# Fitting an antibody Fv to a bacterial addiction module antitoxin

A surface that mixes greasy side chains, charges and exposed backbone poses a chemical problem: a binder must cover the nonpolar parts without stranding the polar ones. The target here, a bacterial addiction module antitoxin, presents such a surface across helices, strands and loops. The structures and all effects on binding are a model's predictions, with no measurement behind them.

Target sequence: MYTLLAKPAVEKDLYSINPKDLPALNEKIKSLMTQPRQSHTEKLRGTDGYRLRVGKYRILYEIDDKSKTVTVCKVLHRKEAYR

Starting Fv: VH: QVQLQESGPGLVAPSQSLSITCTVSGFSLTDYHVNWVRQPPGKGLEWLGMILSTGSTSYNSALKSRLSISKDNSKSQVFLKMNSLHTDDTARYYCARLVASIMDYWGQGTTVTVSS VL: DIVLTQSPASLSASVGETVTITCRASGNLLAIVAWYQQKQGKSPQLLVYYIDELADGVPSRFSGSGSGTQYSLKINSLQPDDFGSYYCQHQTIRSTFGGGTKLEIK

Predicted starting complex, target first:
Amino acid sequence: MYTLLAKPAVEKDLYSINPKDLPALNEKIKSLMTQPRQSHTEKLRGTDGYRLRVGKYRILYEIDDKSKTVTVCKVLHRKEAYR
Amino acid sequence: QVQLQESGPGLVAPSQSLSITCTVSGFSLTDYHVNWVRQPPGKGLEWLGMILSTGSTSYNSALKSRLSISKDNSKSQVFLKMNSLHTDDTARYYCARLVASIMDYWGQGTTVTVSS
Amino acid sequence: DIVLTQSPASLSASVGETVTITCRASGNLLAIVAWYQQKQGKSPQLLVYYIDELADGVPSRFSGSGSGTQYSLKINSLQPDDFGSYYCQHQTIRSTFGGGTKLEIK
């Protein structure tokens, strides 16, 4: 299993999220520990990052297979993720 | 069997530096991460920092200007250094193995007293 | 930075009672929430991880729950061996502990 980490900015991102959406987001983020590359995962062009869709949110994260870490970098609303 | 053991100086004067060694056995530092945690007498646990299996480090934001964590994979040792000690740094210092985002094994801890 | 506030800071209860310890976060947390037990003079030991999963060898009378900013550890049918201190913890790229709860058995 991978160790799940999160950059400090995610703290702020999670604060603005509707509480009813948090369980689904957290379940999907937790799933990255066992399946860091899922069928809905996109590798982001020009970065070492990945994007995973959860409803109206996007989870931006990085995978380091050598250290077995998954680092959540941002949690964005759908509109923000496309800009 | 997985074991971690801390070794430190016991008594240190204020303004000096603290060095603690965590010696591990039963696992490789190239495969697992290590957290450092301290506990002042009669008080709660305070996370100090961690070192990933790759050697990357992360620190408690309030303490990071005084902390340095490093390791020697071949000796199975992790090192904690803290500069500019205050009496408030008196505590029991622990290392703990971090895997899958949990601290599953802890050392017994070593007590460091910062006093004149 | 996230702050974890535990309540109560201490409590006393009788063997056989059920108690609940709470951990309130200053912001919404990821699912990486753990509870540790520390007996007097000993190192902390993992009880619960990922909010509600029991560590190996932990009796089922312990349970964790919560989401968002509110998390709880429940201990059913207290035993004499349950006295000690309990800490909630959240792991990100940094880690944070709650202030602790001291449980005394009457």
């Amino acid at each position: 299993m991978y160790t799940l980490l999160a950059k400090p900015a995610v703290e702020k991102d999670l604060y603005s999220i509707n509480p009813k959406d948090l369980p689904a987001l957290n379940e999907k983020i937790k799933s990255l520990m066992t399946q860091p590359r899922q069928s809905h995962t996109e590798k982001l062009r020009g970065t070492d990052g990945y994007r995973l869709r959860v409803g109206k949110y996007r989870i931006l994260y990085e995978i380091d297979d050598k250290s077995k870490t998954v680092t959540v970098c941002k949690v964005l609303h759908r509109k923000e993720a496309y800009r | 069997q997985v074991q971690l053991q801390e070794s430190g100086p016991g008594l240190v004067a204020p303004s000096q530096s603290l060095s603690i060694t965590c010696t591990v056995s039963g696992f490789s530092l190239t495969d697992y991460h290590v957290n450092w945690v301290r506990q002042p007498p009669g008080k709660g646990l305070e996370w100090l920092g961690m070192i990933l299996s790759t050697g990357s480090t992360s620190y408690n934001s309030a303490l990071k200007s005084r902390l340095s964590i490093s390791k020697d994979n071949s000796k199975s040792q992790v090192f904690l250094k803290m500069n500019s000690l205050h009496t408030d740094d008196t505590a029991r210092y622990y290392c703990a193995r971090l895997v899958a985002s949990i601290m599953d094994y802890w050392g017994q801890g070593t007590t460091v007293t910062v006093s004149s | 930075d996230i702050v974890l506030t535990q309540s109560p800071a201490s409590l006393s209860a009788s063997v056989g009672e059920t108690v609940t310890i709470t951990c309130r976060a200053s912001g919404n947390l990821l699912a990486i929430v753990a509870w540790y037990q520390q007996k007097q003079g000993k190192s902390p030991q993992l009880l619960v991880y990922y909010i509600d999963e029991l560590a190996d060898g932990v009796p089922s009378r312990f349970s964790g729950s919560g989401s968002g900013t509110q998390y709880s550890l429940k201990i059913n049918s207290l035993q004499p061996d349950d006295f000690g201190s309990y800490y909630c913890q959240h792991q990100t790229i940094r880690s944070t502990f709650g202030g602790g709860t001291k449980l005394e058995i009457k």

Residues are numbered sequentially along each chain, not by an antibody numbering scheme. Binder residues are labelled heavy or light. Each round is compared with the reference, the best design up to that point.

## Round 1: heavy V99S

Taken alone, the heavy V99S variant is predicted to bind the target more tightly than the reference. In CDR-H3, valine and serine both only graze target Thr3, so direct contact does not explain the gain. Nearby, heavy Leu98 now packs against Thr3, and heavy His33 trades its packing on target Thr3 and Ser67 for a hydrogen bond to target Thr69. The smaller residue may let its neighbours settle differently. The change is carried forward.

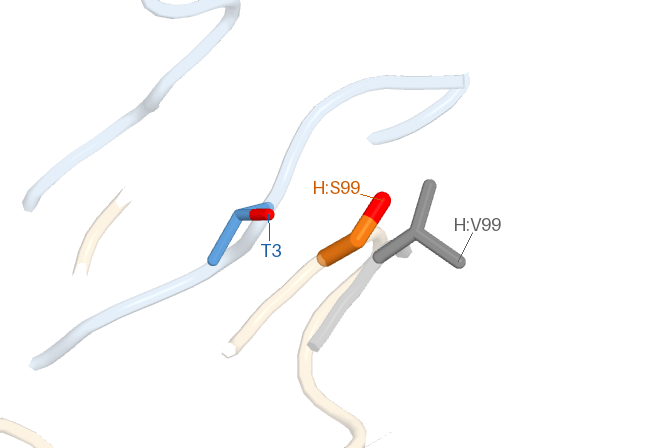
Heavy V99S beside target Thr3, with the old side chain in gray, the new one in orange and the target in blue. Each close-up shows one of several predicted models, with close polar atoms joined by dashes; the discussion ignores those that don't recur across predictions.

## Round 2: heavy H33A

With heavy H33A applied, predicted binding is reduced. The CDR-H1 histidine hydrogen-bonds to target Thr69, whereas alanine makes no lasting contact. New packing between heavy Leu52 and target Leu5 apparently cannot replace a polar side chain that reaches the strand. Histidine stays.

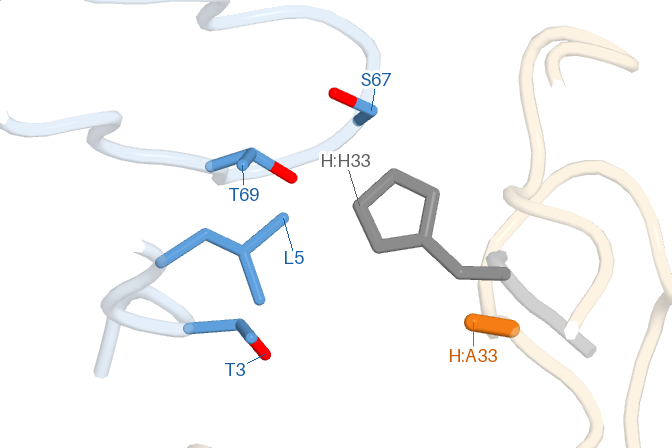
Heavy H33A with target Thr3, Leu5, Ser67 and Thr69.

## Round 3: heavy D31N and light G27Q

Heavy D31N with light G27Q gives no predicted change in affinity. Removing the CDR-H1 charge costs a salt bridge to target Lys66. In CDR-L1, glutamine packs against target Glu11 and Tyr15 and hydrogen-bonds to the Glu11 backbone, where glycine only brushed Tyr15. The effects may cancel, or both may be small. Neither change is kept.

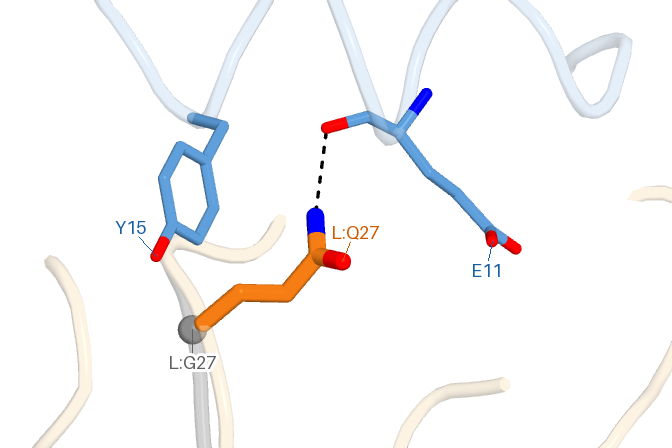
Light G27Q with target Glu11 and Tyr15.

## Round 4: light A31V and Y50K

Per the model, binding after light A31V and Y50K moves upward. In CDR-L1, Ala31 hardly reached target Asn26, while Val31 forms a backbone hydrogen bond to target Lys30. In CDR-L2, Tyr50 lay against target Met1, Lys30 and Met33, and lysine retains only Met1. Exchanging a rigid ring for a flexible chain may help the loops seat, but the pair cannot apportion credit. Both changes enter the reference.

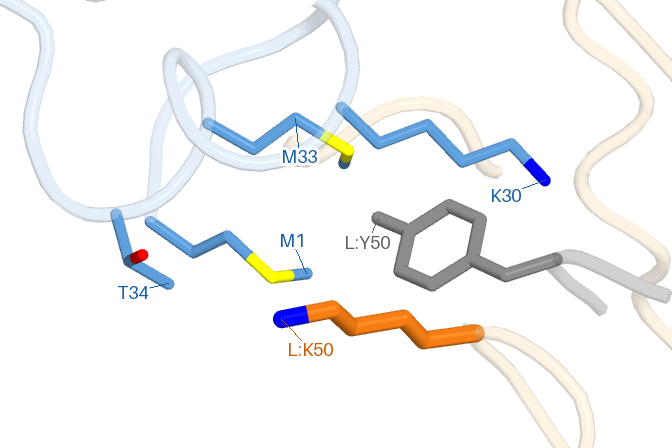
Light Y50K with target Met1, Lys30, Met33 and Thr34.

## Round 5: light K50Y and E53D

The light K50Y and E53D variant is predicted to bind worse. Tyrosine recovers its packing on target Lys30 and Met33, and Asp53 forms a salt bridge to Lys30 that Glu53 lacked. However, heavy Ser101 loses its backbone hydrogen bond to target Thr3, and heavy Leu52 leaves target Leu5. The local gains in CDR-L2 may come at the expense of the fit along the strand. The pair is discarded.

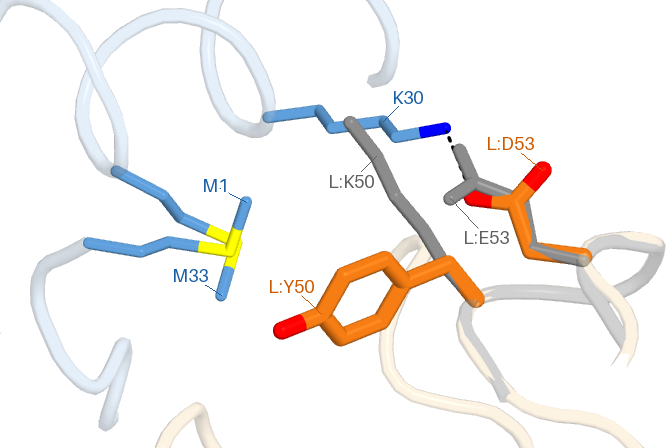
Light K50Y and E53D with target Met1, Lys30 and Met33, the old binder laid onto the new pose.

## Round 6: heavy A100I and light I32D

For heavy A100I with light I32D, the predicted verdict is unfavorable. Heavy Ile100 makes the same contacts as alanine, packing on target Met1 and bonding through its backbone to target Thr3. Light Asp32 adds a salt bridge to target Lys30. Yet heavy Ser101 again loses its bond to Thr3, and heavy Met50 and Leu52 both leave target Leu5. Either the added bulk or the new charge could be responsible, and neither is kept.

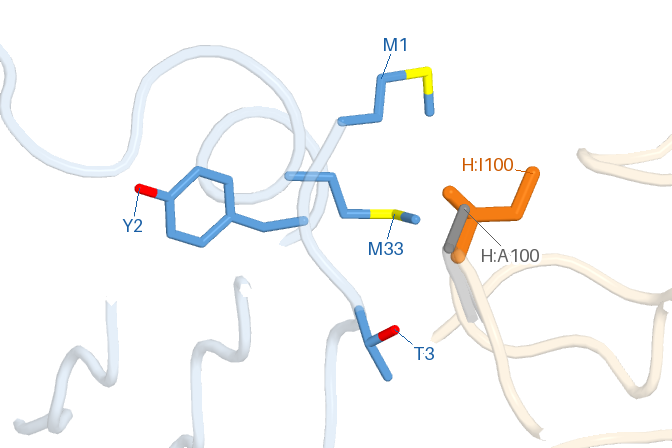
Heavy A100I with target Met1, Tyr2, Thr3 and Met33.

## Round 7: light T92M

The light T92M variant is expected to bind about as tightly as the reference. In CDR-L3, methionine packs against target Ala6 and Glu11, but the backbone hydrogen bond that threonine made with Ala6 is gone. This looks like an even exchange of polar contact for packing. Threonine is retained.

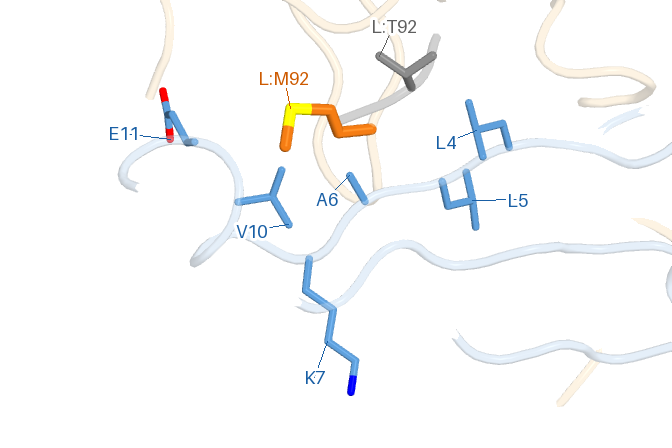
Light T92M with target Ala6, Glu11 and neighbouring residues.

## Round 8: heavy T30S and S53T

With heavy T30S and S53T applied, modelled binding is weakened. Position 30 in CDR-H1 only skims target Lys66 either way, and in CDR-H2 the added methyl of Thr53 packs against target Ser67. These contacts offer no explanation. Further off, light Leu30 loses its hold on target Asn26 and light Asp1 its bond to target Glu11, suggesting a shifted pose. The reference stands.

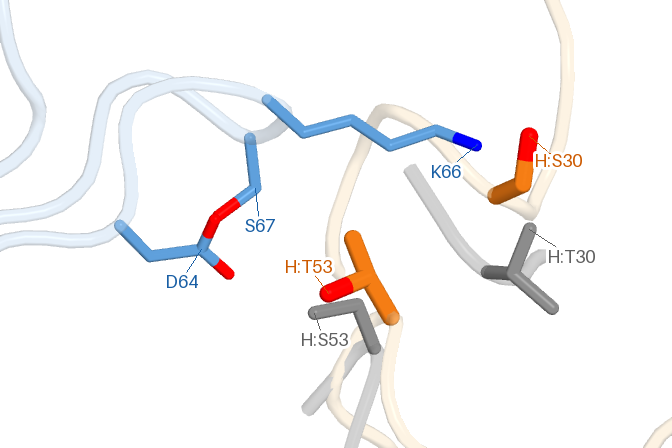
Heavy T30S and S53T with target Asp64, Lys66 and Ser67.

## Round 9: light E53D

Light E53D alone yields no expected change in affinity. Glutamate has no stable target contact, and the shorter aspartate just grazes target Lys30. The change is not kept, but its neutrality points to Tyr50 as the likelier liability in round 5.

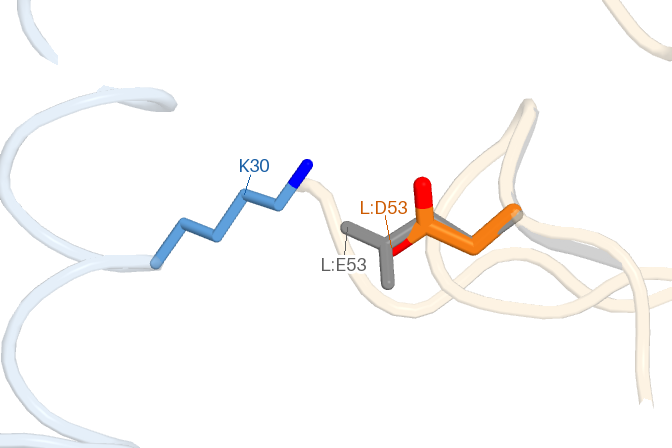
Light E53D with target Lys30, the old binder laid onto the new pose.

## Round 10: heavy A100T and S101R

Per the model, heavy A100T with S101R moves binding downward. Thr100 keeps its backbone bond to target Thr3 and extends its packing from target Met1 to Tyr2 and Thr3. Arg101, however, finds no lasting partner, whereas serine hydrogen-bonded to Thr3 and to the backbone of target Leu4. A short hydroxyl side chain can reach nearby backbone in a way that arginine may not. This is a plausible cause, although it is not isolated. Both changes are dropped.

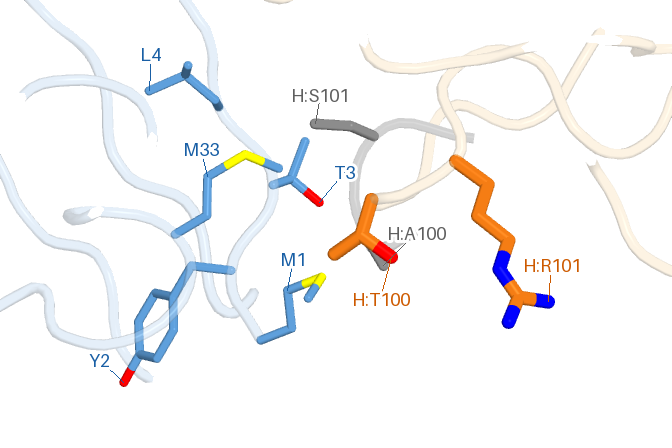
Heavy A100T and S101R with target Met1, Tyr2, Thr3, Leu4 and Met33.

## Round 11: light N28H and L30G

The light N28H and L30G variant is predicted to bind better. His28 keeps asparagine's backbone bond to target Asn26, adds one to target Glu11, and packs against target Leu14, Tyr15 and Leu22. Gly30 gives up leucine's packing on target Leu14, Asn26 and Ile29 but keeps its backbone bond to Asn26. Light Leu29 now reaches target Glu11 and Ile29, and light Val31 reaches target Leu4. CDR-L1 seems to settle more closely against the helices. The pair becomes part of the reference.

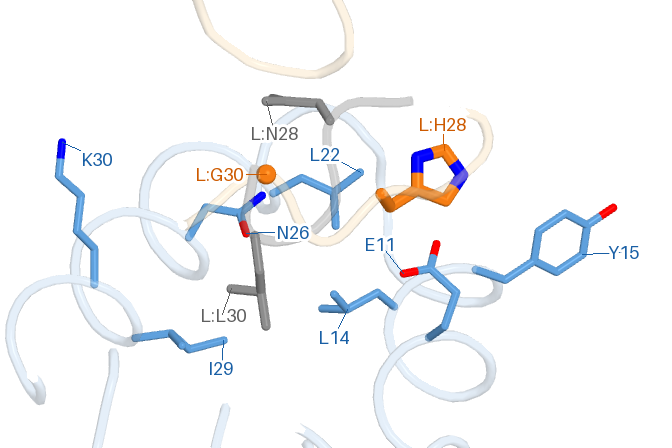
Light N28H and L30G with target Glu11, Leu14, Tyr15, Leu22, Asn26, Ile29 and Lys30.

## Round 12: light G30L

For light G30L, the computed verdict is unfavorable. Leucine packs against target Leu14 and Ile29, but the backbone bond to target Asn26 disappears, and light His28 loses its contacts with target Glu11 and Leu14. Glycine, which is retained, probably supplies room or backbone freedom worth more than leucine's own packing.

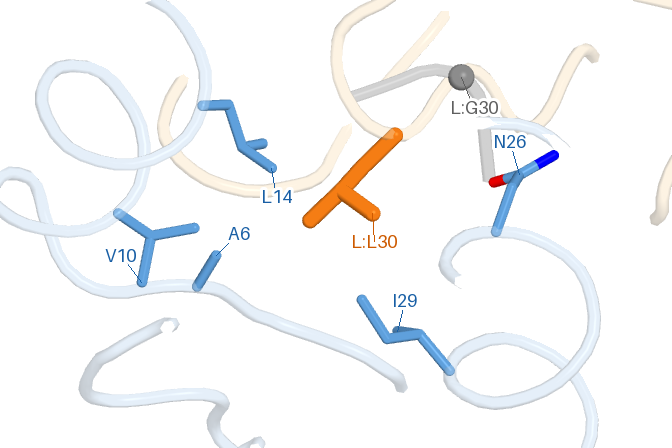
Light G30L with target Leu14, Asn26, Ile29 and nearby residues.

## Round 13: light I93E

Taken alone, light I93E is expected to leave binding about as tight as before. Glutamate loses isoleucine's packing on target Leu5 and Pro8 but preserves the backbone-to-backbone hydrogen bond with target Ala6. At this CDR-L3 position the main chain may matter more than the side chain. Isoleucine remains.

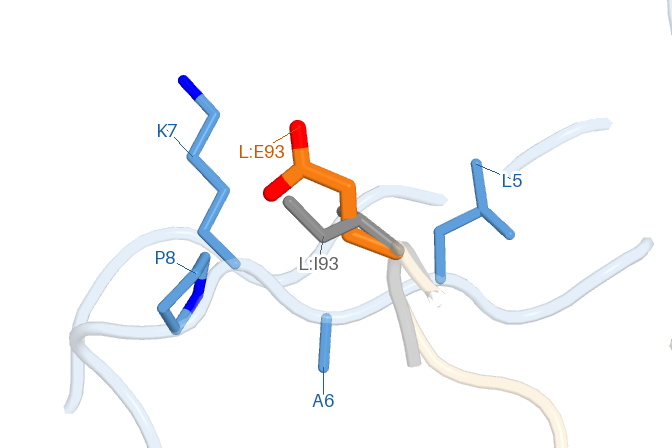
Light I93E with target Leu5, Ala6, Lys7 and Pro8.

## Round 14: light G30L and K50Y

With light G30L and K50Y applied, predicted binding is much reduced. Leu30 touches target Leu14 but loses the bond to target Asn26, while light His28 and Leu29 lose their backbone bonds to the helices. Tyr50 contacts target Met1, Lys30 and Met33, as lysine does in this reference, and light Glu53 gains a salt bridge to Lys30. The loss exceeds that of G30L alone, suggesting that the two bulky residues compound each other. Neither is kept.

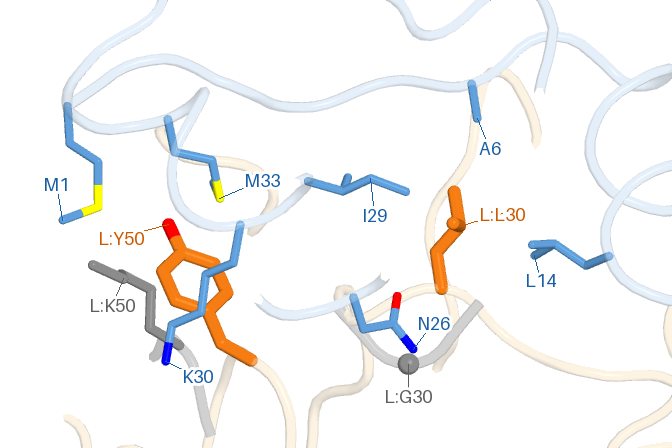
Light G30L and K50Y with target Met1, Leu14, Asn26, Lys30, Met33 and nearby residues.

## Round 15: light H28N

Light H28N brings no predicted change in affinity. Asparagine keeps both backbone bonds, to target Glu11 and Asn26, and still packs against target Leu14 and Leu22. It exchanges contact with target Tyr15 for a hydrogen bond to the Leu14 backbone. Histidine stays, but this result and round 12 together attribute the gain of round 11 mainly to Gly30.

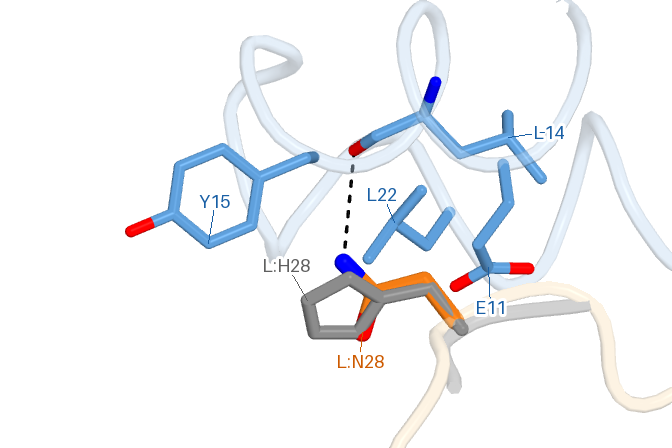
Light H28N with target Glu11, Leu14, Tyr15 and Leu22.

## Round 16: heavy S53T

Per the model, heavy S53T moves binding neither up nor down. Serine lies at the fringe of target Asp64 and Ser67, and threonine packs against Ser67 to no evident benefit, so it is not adopted. Suspicion for round 8 shifts toward T30S or the combination, although the reference has since changed.

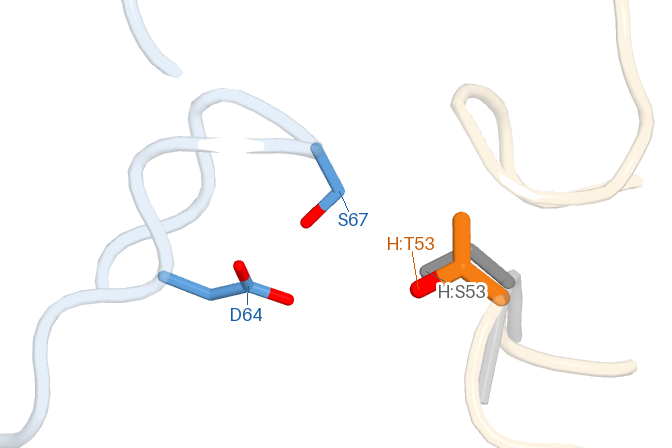
Heavy S53T with target Asp64 and Ser67.

## Round 17: light K50Y

The light K50Y variant is predicted to bind worse. Tyrosine keeps target Met1 and Met33 but loses target Lys30. Light Val31 also leaves target Leu4 and Ile29, and light Tyr49 leaves Met1. Tyrosine is disfavored in every comparison, even when it touches more residues than lysine, so its rigid ring may hinder the surrounding fit. Lysine is retained.

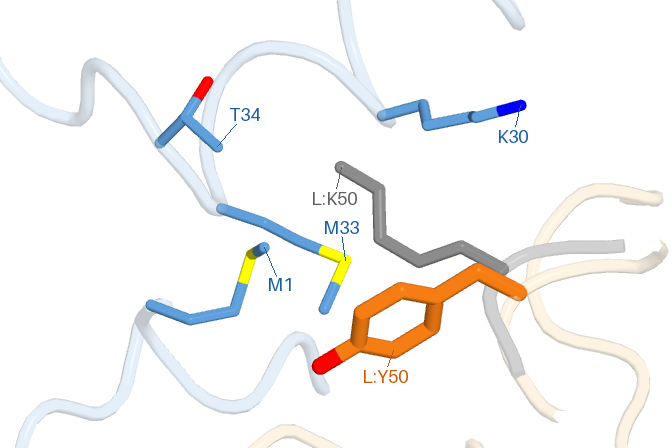
Light K50Y with target Met1, Lys30, Met33 and Thr34.

## Round 18: light L29T

For light L29T, the modelled verdict is unfavorable. Leucine packs against target Leu14 and Ile29 and bonds through its backbone to target Glu11, while the shorter, more polar threonine scarcely reaches Leu14. Light His28 also loses both backbone bonds, suggesting that Leu29 anchors the loop. The change is discarded.

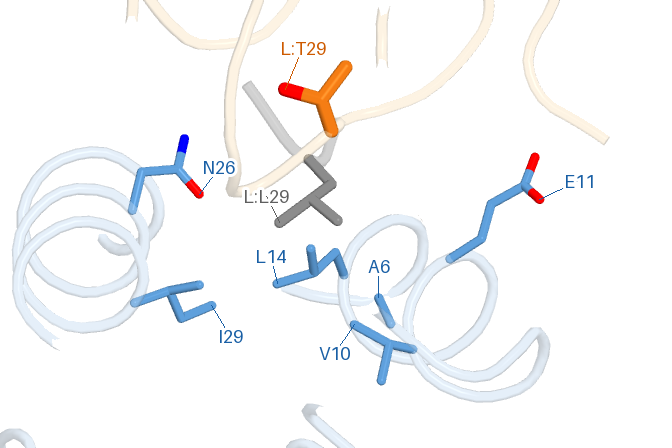
Light L29T with target Glu11, Leu14, Asn26, Ile29 and nearby residues.

## The resulting design

The best design overall comes from round 11 and carries heavy V99S with light N28H, L30G, A31V and Y50K. It is predicted to bind far better than the starting Fv, and its interface is modelled with confidence.

Final Fv: VH: QVQLQESGPGLVAPSQSLSITCTVSGFSLTDYHVNWVRQPPGKGLEWLGMILSTGSTSYNSALKSRLSISKDNSKSQVFLKMNSLHTDDTARYYCARLSASIMDYWGQGTTVTVSS VL: DIVLTQSPASLSASVGETVTITCRASGHLGVIVAWYQQKQGKSPQLLVYKIDELADGVPSRFSGSGSGTQYSLKINSLQPDDFGSYYCQHQTIRSTFGGGTKLEIK

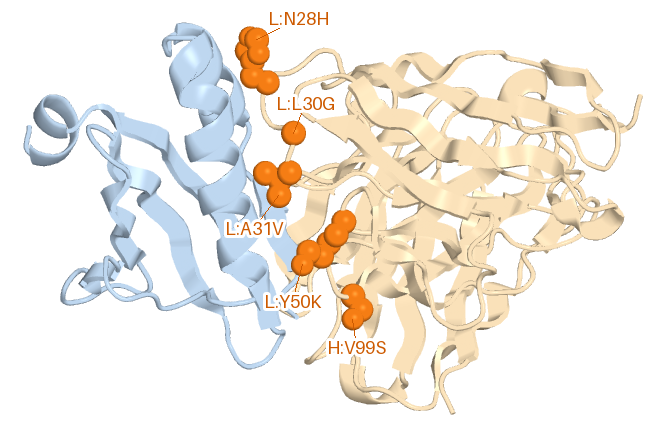
The final complex, with the target in pale blue, the binder in pale orange and the side chains that differ from the start as orange spheres.

## What this target asks of a binder

On the target's helices, the predictions favor a CDR-L1 whose backbone can hydrogen-bond to Glu11 and Asn26. This calls for glycine at light 30, beside a leucine at light 29 that covers target Leu14 and Ile29. Light 28 accepts histidine or asparagine. Light Val31 packs well in the final model, though it is never tested alone, and flexible lysine is preferred to tyrosine at light 50, by target Met1, Lys30 and Met33.

Along the strands, the predictions favor serine at heavy 99, heavy His33 reaching target Thr69, and the small heavy Ala100 and Ser101 bonded to target Thr3 and Leu4. Light 92 and 93, next to target Ala6, tolerate the substitutions tried, as does position 53 of either chain.

The choices to avoid are leucine at light 30, tyrosine at light 50 and especially both together, along with shortened side chains at light 29 or heavy 33. Larger residues at heavy 100 and 101 are suspect, but appear only in paired changes. A new salt bridge to target Lys30 never accompanies a predicted gain. Overall, the predictions favor side chains that let the loops keep their backbone hydrogen bonds over those that add a contact of their own.